The target is the serine/threonine protein phosphatase PrpC from Eubacteriales, possibly just one domain of it.

Target sequence: MKITHSLYTDVGSREVNEDCISYAGRGGAECFVLCDGLGGHGKGELASQFVAGSLCESFKSAPDSDSFFETALTAAQEGLIAEQKRIGAVFEMKTTAVVLVIEGSRWRWAFIGDSRLYHFRKCKPVFRTLDHSVPQMLALAGDIKEKQIRCHPDRNRLLRVMGVEWDSPRYECGSWQELREGDAFLLCSDGFWEPITEKEMSRLLKKASGAEDWLAVMSETVKSNGAGTDMDNNSAIAVVCKGG

Starting binder sequence: RRRDDDEDEIFRDQLRILIMMFLMLLEMIDLFEDFDNEDFREIKKELKEAIKELRSFRKTFPKFSPEEVEDFFKKQLKKFRKLFKKFRKAFRR

A model of the two together, with the target as the first chain:
Amino acid sequence: MKITHSLYTDVGSREVNEDCISYAGRGGAECFVLCDGLGGHGKGELASQFVAGSLCESFKSAPDSDSFFETALTAAQEGLIAEQKRIGAVFEMKTTAVVLVIEGSRWRWAFIGDSRLYHFRKCKPVFRTLDHSVPQMLALAGDIKEKQIRCHPDRNRLLRVMGVEWDSPRYECGSWQELREGDAFLLCSDGFWEPITEKEMSRLLKKASGAEDWLAVMSETVKSNGAGTDMDNNSAIAVVCKGG
Amino acid sequence: RRRDDDEDEIFRDQLRILIMMFLMLLEMIDLFEDFDNEDFREIKKELKEAIKELRSFRKTFPKFSPEEVEDFFKKQLKKFRKLFKKFRKAFRR
Repeated sequence: MKITHSLYTDVGSREVNEDCISYAGRGGAECFVLCDGLGGHGKGELASQFVAGSLCESFKSAPDSDSFFETALTAAQEGLIAEQKRIGAVFEMKTTAVVLVIEGSRWRWAFIGDSRLYHFRKCKPVFRTLDHSVPQMLALAGDIKEKQIRCHPDRNRLLRVMGVEWDSPRYECGSWQELREGDAFLLCSDGFWEPITEKEMSRLLKKASGAEDWLAVMSETVKSNGAGTDMDNNSAIAVVCKGG
Repeated sequence: RRRDDDEDEIFRDQLRILIMMFLMLLEMIDLFEDFDNEDFREIKKELKEAIKELRSFRKTFPKFSPEEVEDFFKKQLKKFRKLFKKFRKAFRR
């Protein structure tokens, strides 16, 4: 099985890019991380870089992948809280996180916040993570339709992020799943998924030769759909699996 | 056999989503509440009880028929919507 990946980040119309994307390898396993930083005066950039760095370093040193998410996300959260206290930024340095691990022919995910993991199989969307956000809760309650999340006035109101103390872990993670030919994954910040629909993602995947091509045409679509607006930081990681 | 492994995984995913929904409503109340508001305190108590019930059912659901599991999901979703409506009403004060 051949796996290709591509990374994309753009500041958009902002002065600072508070998104952080990263990737680490360990003996036949790969870890992809995207964090969308939250906080004024550069604190979001510090948070996203801290958590992405912590997760990647934990992955490189992990003895195995089975307990990685639980161990690494706990360590990243504790480290981020300690860093907030060290620099006097309590309640300011916050970030989302979305993480994909691929090891051999299996994959697993974890996330917290409104950065998303999408899973496609044979170019059709089969799964996405559900945002830790007010509009996602409204959609689950039946007050709005799923398609209305993108335009909802409270779309930036997050219920869970890294950097807010918790009494029990607030991230979610899935079980190991089998990796198959025709699988594709997209990790993305809200600035990336808001301007492009799942239908557009699928259509472009059908035409793509691999992860690099798919992400190039999706990012072009995001820029085109966002043209003339106040575009947010927008970032994504594409992963495409082909038989090999 | 009573039920296959694929069906159990579907139910397990649905239970995870239900638990997440109740937990997130509790978190919404904490985000928007005054700590001494009695209405919010009552809603939080019912949410915590529902979460305990869901976690217990997650361990025992294979003992129940698919129809019984689906009936349980319908009751929990109805409870969630009722508590969400109560939260919205109390929030407007």

Every structure and every effect on binding here is a computed estimate, and none has been measured.

E27M and F80L in the binder: likely a far poorer binder than the parent, meaning the best design so far. E27, on the first helix, had formed salt bridges with the target's R160 and R170, while F80, on the third, lay against the target's M137 and A141. Methionine cannot pair with arginine, and leucine covers less surface than phenylalanine. Either loss could matter, but the variant has no reliable placement to inspect.

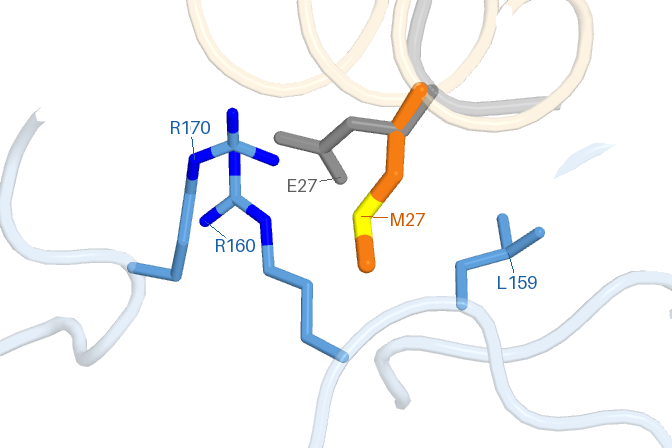
E27M near the target's L159, R160 and R170, overlaid on the parent's pose, with the old side chain gray, the new one orange and target residues blue. The close-ups each come from a single predicted structure, whose polar contacts are dashed; the text follows the consensus of the predictions, so the two can differ.

With E27R and R88Y, the binder is predicted to end up binding much worse, and its position on the target is uncertain. An arginine at 27 would face two target arginines, plausibly turning attraction into repulsion. A tyrosine at 88, on the third helix, gives up the salt bridge with the target's D143.

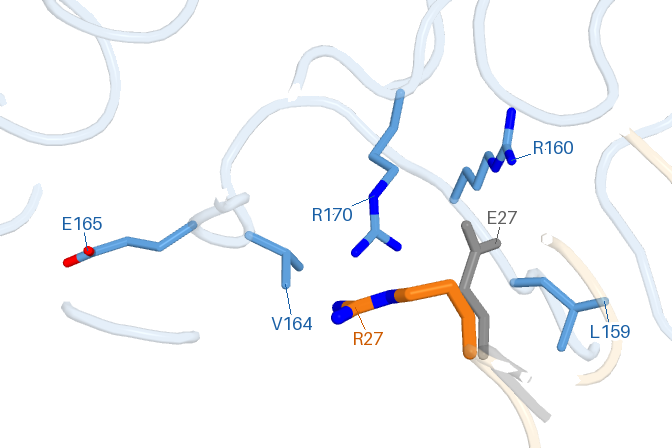
E27R overlaid on the parent's pose, near the target's L159, R160 and R170.

When M28Y is applied, binding should strengthen. The methionine, on the first helix, touched the target's V134, M137 and L159, and the tyrosine keeps only the first two. Its broad ring may cover that hydrophobic patch better. Elsewhere, the binder's L25 meets M137 as F80 leaves it, and its E9 gains a hydrogen bond to the target's S175. This variant becomes the parent.

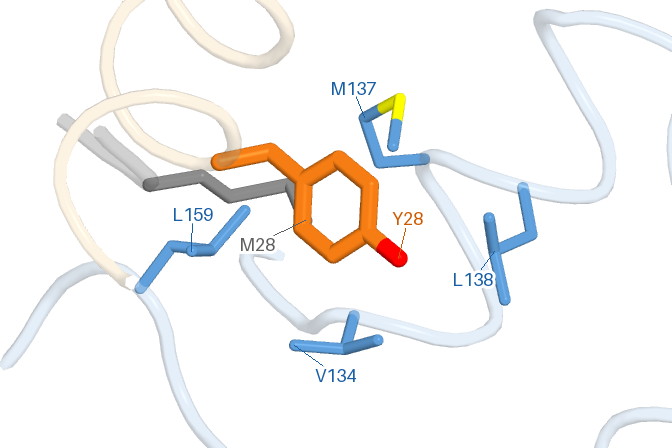
M28Y beside the target's V134, M137, L138 and L159.

M20Y and L23Q together likely make a far poorer binder than the parent. Both sit on the first helix, where M20 rested against the target's R160 and E172 and L23 only grazed R160. A rigid ring may not fit where flexible methionine did, though with two replacements and no dependable model of the complex, that remains a guess.

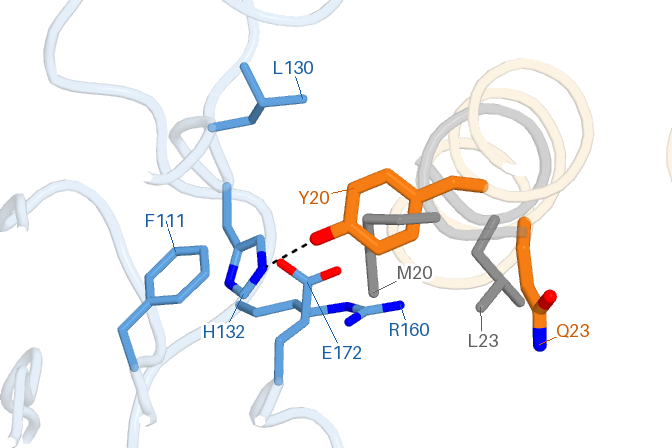
M20Y and L23Q, with the target's L130, H132, R160 and E172.

As for R16F with F84Y, predicted binding ends up much worse. R16, on the first helix, lay against the target's W109 and paired with its E172, a salt bridge that phenylalanine cannot make. F84, on the third helix, touched the target's M137, L138, A141 and D143. The variant finds no convincing placement, so the two effects cannot be separated.

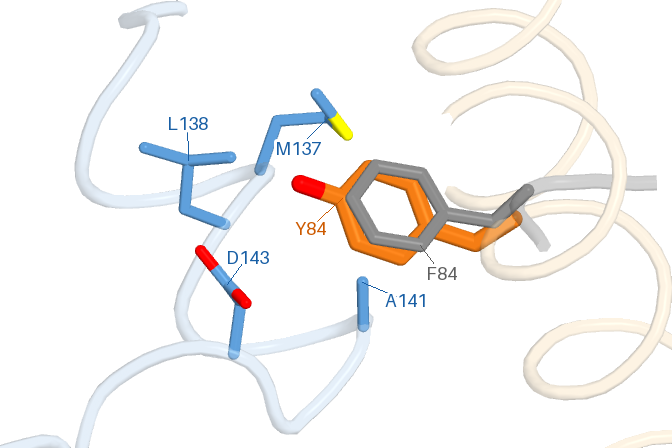
F84Y near the target's M137, L138, A141 and D143.

When L31I and R88H are applied, binding should stay about the same. L31, on the first helix, only brushed the target's V134, R157 and L159, and R88 paired with D143. Neither new residue keeps a consistent contact. The binder shifts, losing some contacts while its I17, M21 and M24 gain others with the target's L140, A141 and R160, respectively. The trade may roughly balance, and the parent stays.

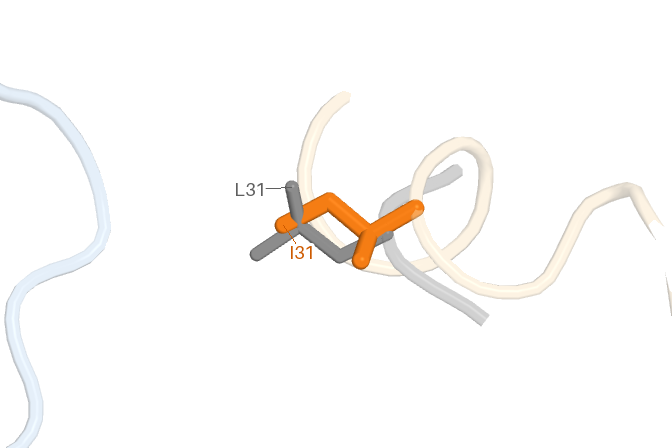
L31I with the old binder overlaid on the new pose, and no target residue near enough to draw.

E9L and L23Y in the binder: likely a better binder than the parent. Position 9, early in the first helix, trades its hydrogen bond to the target's S175 for a light touch on S175 and W176. Position 23 goes from grazing the target's R160 to lying against R170. Aromatic rings sit well against arginine, which could explain the gain, although neither replacement is tested alone. Both carry forward.

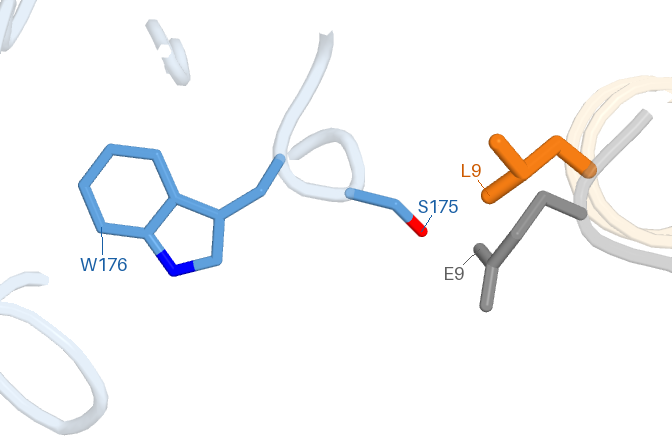
E9L beside the target's S175 and W176.

With M24Y, the binder is expected to bind much worse. M24, in the middle of the first helix, nestled against the target's H132, M137 and L159. Tyrosine keeps these, reaches D131 and L140, and forms hydrogen bonds with H132 and the backbone of L130 and D131. The binder's M20 loses touch with L140, but the contacts hardly explain so large a drop. Perhaps the ring crowds the site.

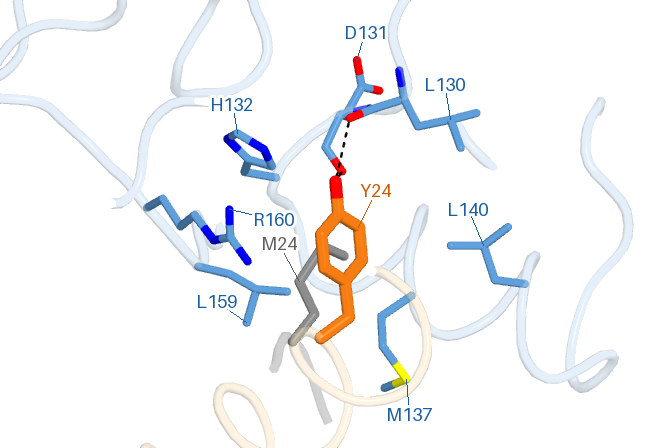
M24Y among the target's L130, D131, H132, M137, L140 and L159.

When R12A is applied, binding should weaken. This first-helix arginine only skimmed the target's S175, and alanine makes no lasting contact. So little is lost that the cause is unclear, though the positive charge may have helped from a distance.

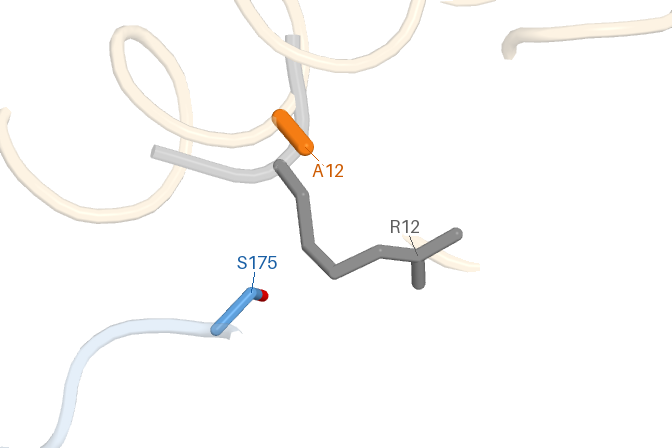
R12A near the target's S175.

M20L and M24L together likely make a better binder than the parent. L20 stays against the target's L130 and E172 but lets go of L140, while L24 keeps H132, M137 and L159. Leucine is hydrophobic like methionine but less flexible, so it may pay a smaller price for settling into place. The pair joins the parent, with the credit shared.

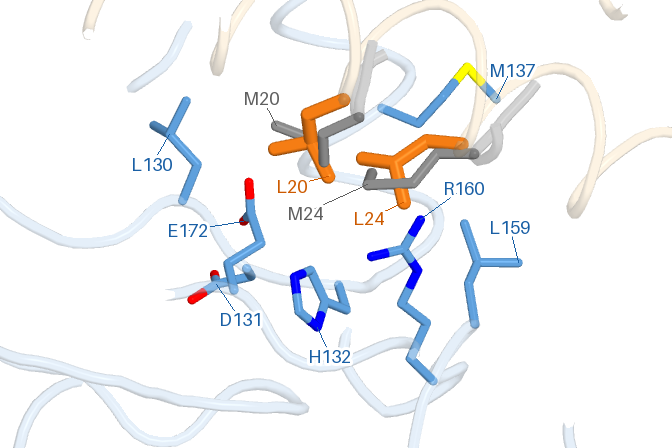
M20L and M24L against the target's L130, H132, M137, L159 and E172.

As for R16L with Y28V, the binder is predicted to bind far worse and has no trustworthy placement. Leucine cannot replace R16's salt bridge to the target's E172, and valine probably falls short of the V134 and M137 surface that Y28 covered.

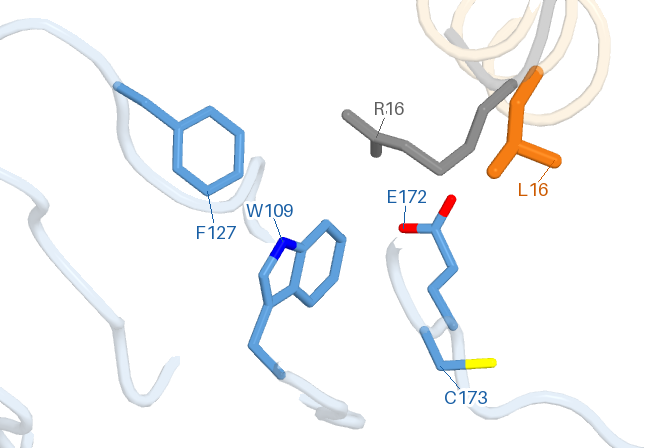
R16L overlaid on the parent's pose, near the target's W109, F127 and E172.

When Y23E and F84Y are applied, binding should strengthen. Y23, by now only brushing the target's R160 and R170, becomes a glutamate that forms a salt bridge with R160. Y84 loses the target's L138 but stays against A141 and D143, and its hydroxyl adds a hydrogen bond to D143. The binder's R16 also settles against E172, while its R55, on the second helix, comes close to the like-charged R170 of the target. Both replacements carry forward. Since F84Y fits here, R16F looks the likelier cause of the earlier drop when those two were combined.

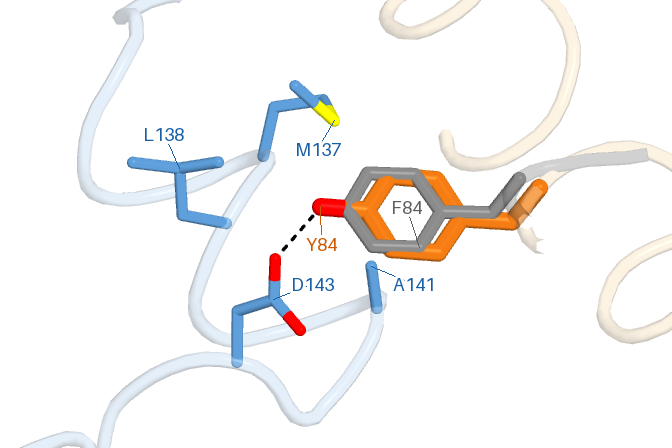
F84Y beside the target's M137, L138, A141 and D143.

L24D in the binder: likely a far poorer binder than the parent. Aspartate keeps the target's M137 and L159, loses H132 and forms a salt bridge with R160, while the binder's E27 loses its own hold on R160. The new bridge thus merely replaces an old one, and burying a charge among hydrophobic side chains is probably costly.

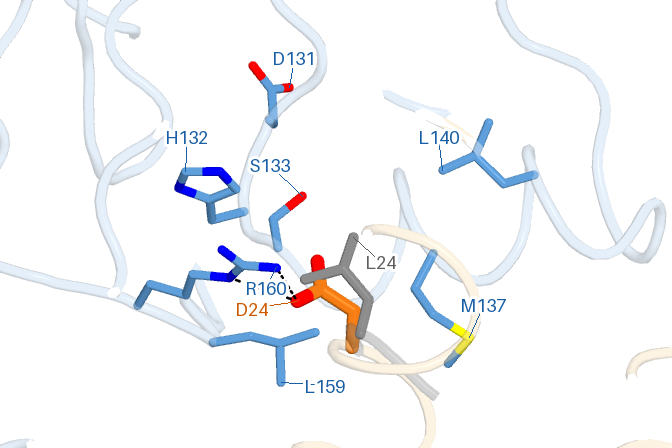
L24D among the target's H132, M137, L159 and R160.

With R88K, the binder ends up with about the same predicted binding. Lysine keeps the salt bridge with the target's D143 and also rests against that residue, so either positive side chain seems to serve. The parent keeps R88.

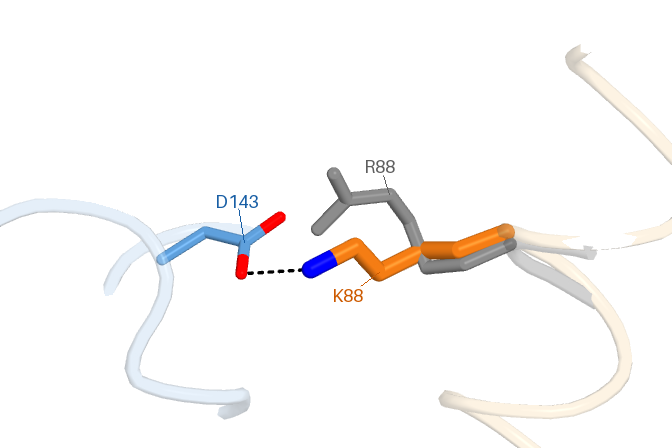
R88K beside the target's D143.

When R16M is applied, binding should weaken. Methionine still lies against the target's W109 but loses both the packing and the salt bridge with E172. This lone replacement suggests that a long hydrophobic chain does only part of arginine's job, consistent with the variants that carried phenylalanine or leucine here.

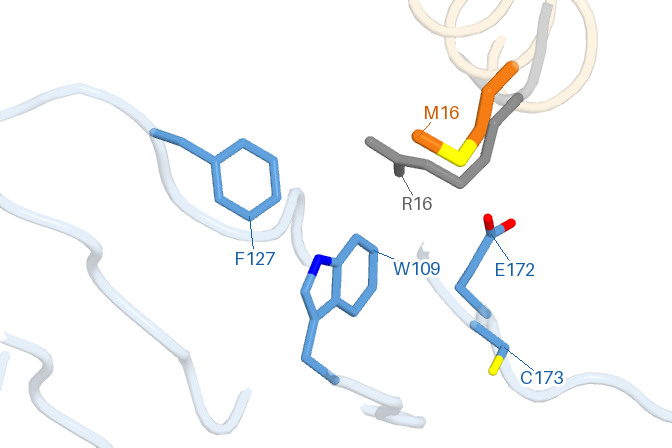
R16M near the target's W109, F127 and E172.

M21F likely makes a poorer binder than the parent. Both side chains reach from the first helix to the target's L140, so the contacts offer no explanation. The stiffer ring may simply fit less comfortably.

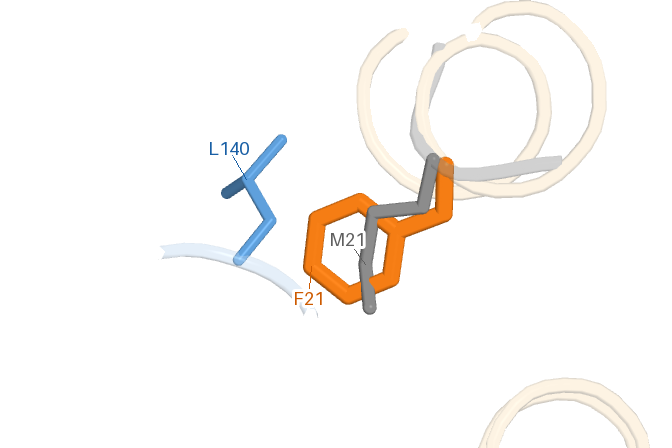
M21F beside the target's L140.

The best design overall carries E9L, M20L, L23E, M24L, M28Y and F84Y. It is predicted to bind far better than the starting binder, and its interface is modelled with confidence.

Final binder sequence: RRRDDDEDLIFRDQLRILILMFELLLEYIDLFEDFDNEDFREIKKELKEAIKELRSFRKTFPKFSPEEVEDFFKKQLKKFRKLYKKFRKAFRR

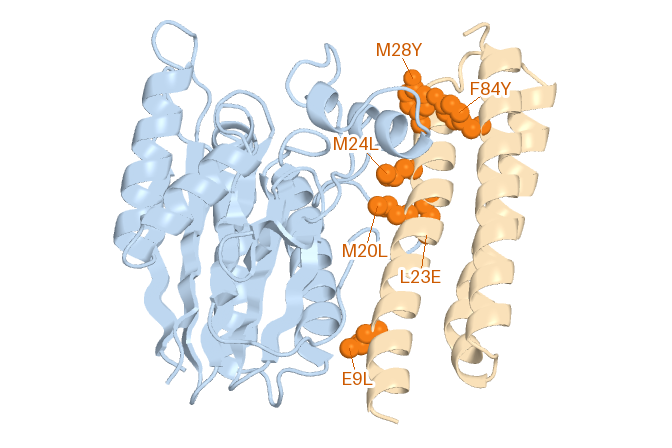
The whole final complex, with the target pale blue, the binder pale orange and the side chains that differ from the start as orange spheres.

For this target, the predictions favor a first helix with a hydrophobic center and matched charges around it. In the center, the binder's I17 and L20 meet the target's L130, M21 meets L140, and L24 sits against H132, M137 and L159. Flexible or medium-sized hydrophobic side chains suit this stretch, while position 28 benefits from a tyrosine over V134 and M137.

Around that center, the predictions favor arginine at binder position 16 for the target's W109 and E172, and glutamates at 23 and 27 for its R160 and R170. R12 also appears worth keeping. On the third helix, F80 and Y84 cover the target's A141, and Y84 hydrogen-bonds to D143. Arginine or lysine at 88 pairs with D143 too, though that bridge seems less essential.

The things to avoid are an aromatic ring at 21 or 24, an acid at 24 and the loss of the positive charge at 16. Replacing E27 or putting a ring at 20 also looks risky, though these were tried only alongside other replacements. Extra contacts alone are no guarantee, since tyrosine at 24 adds several and is still predicted to bind far worse.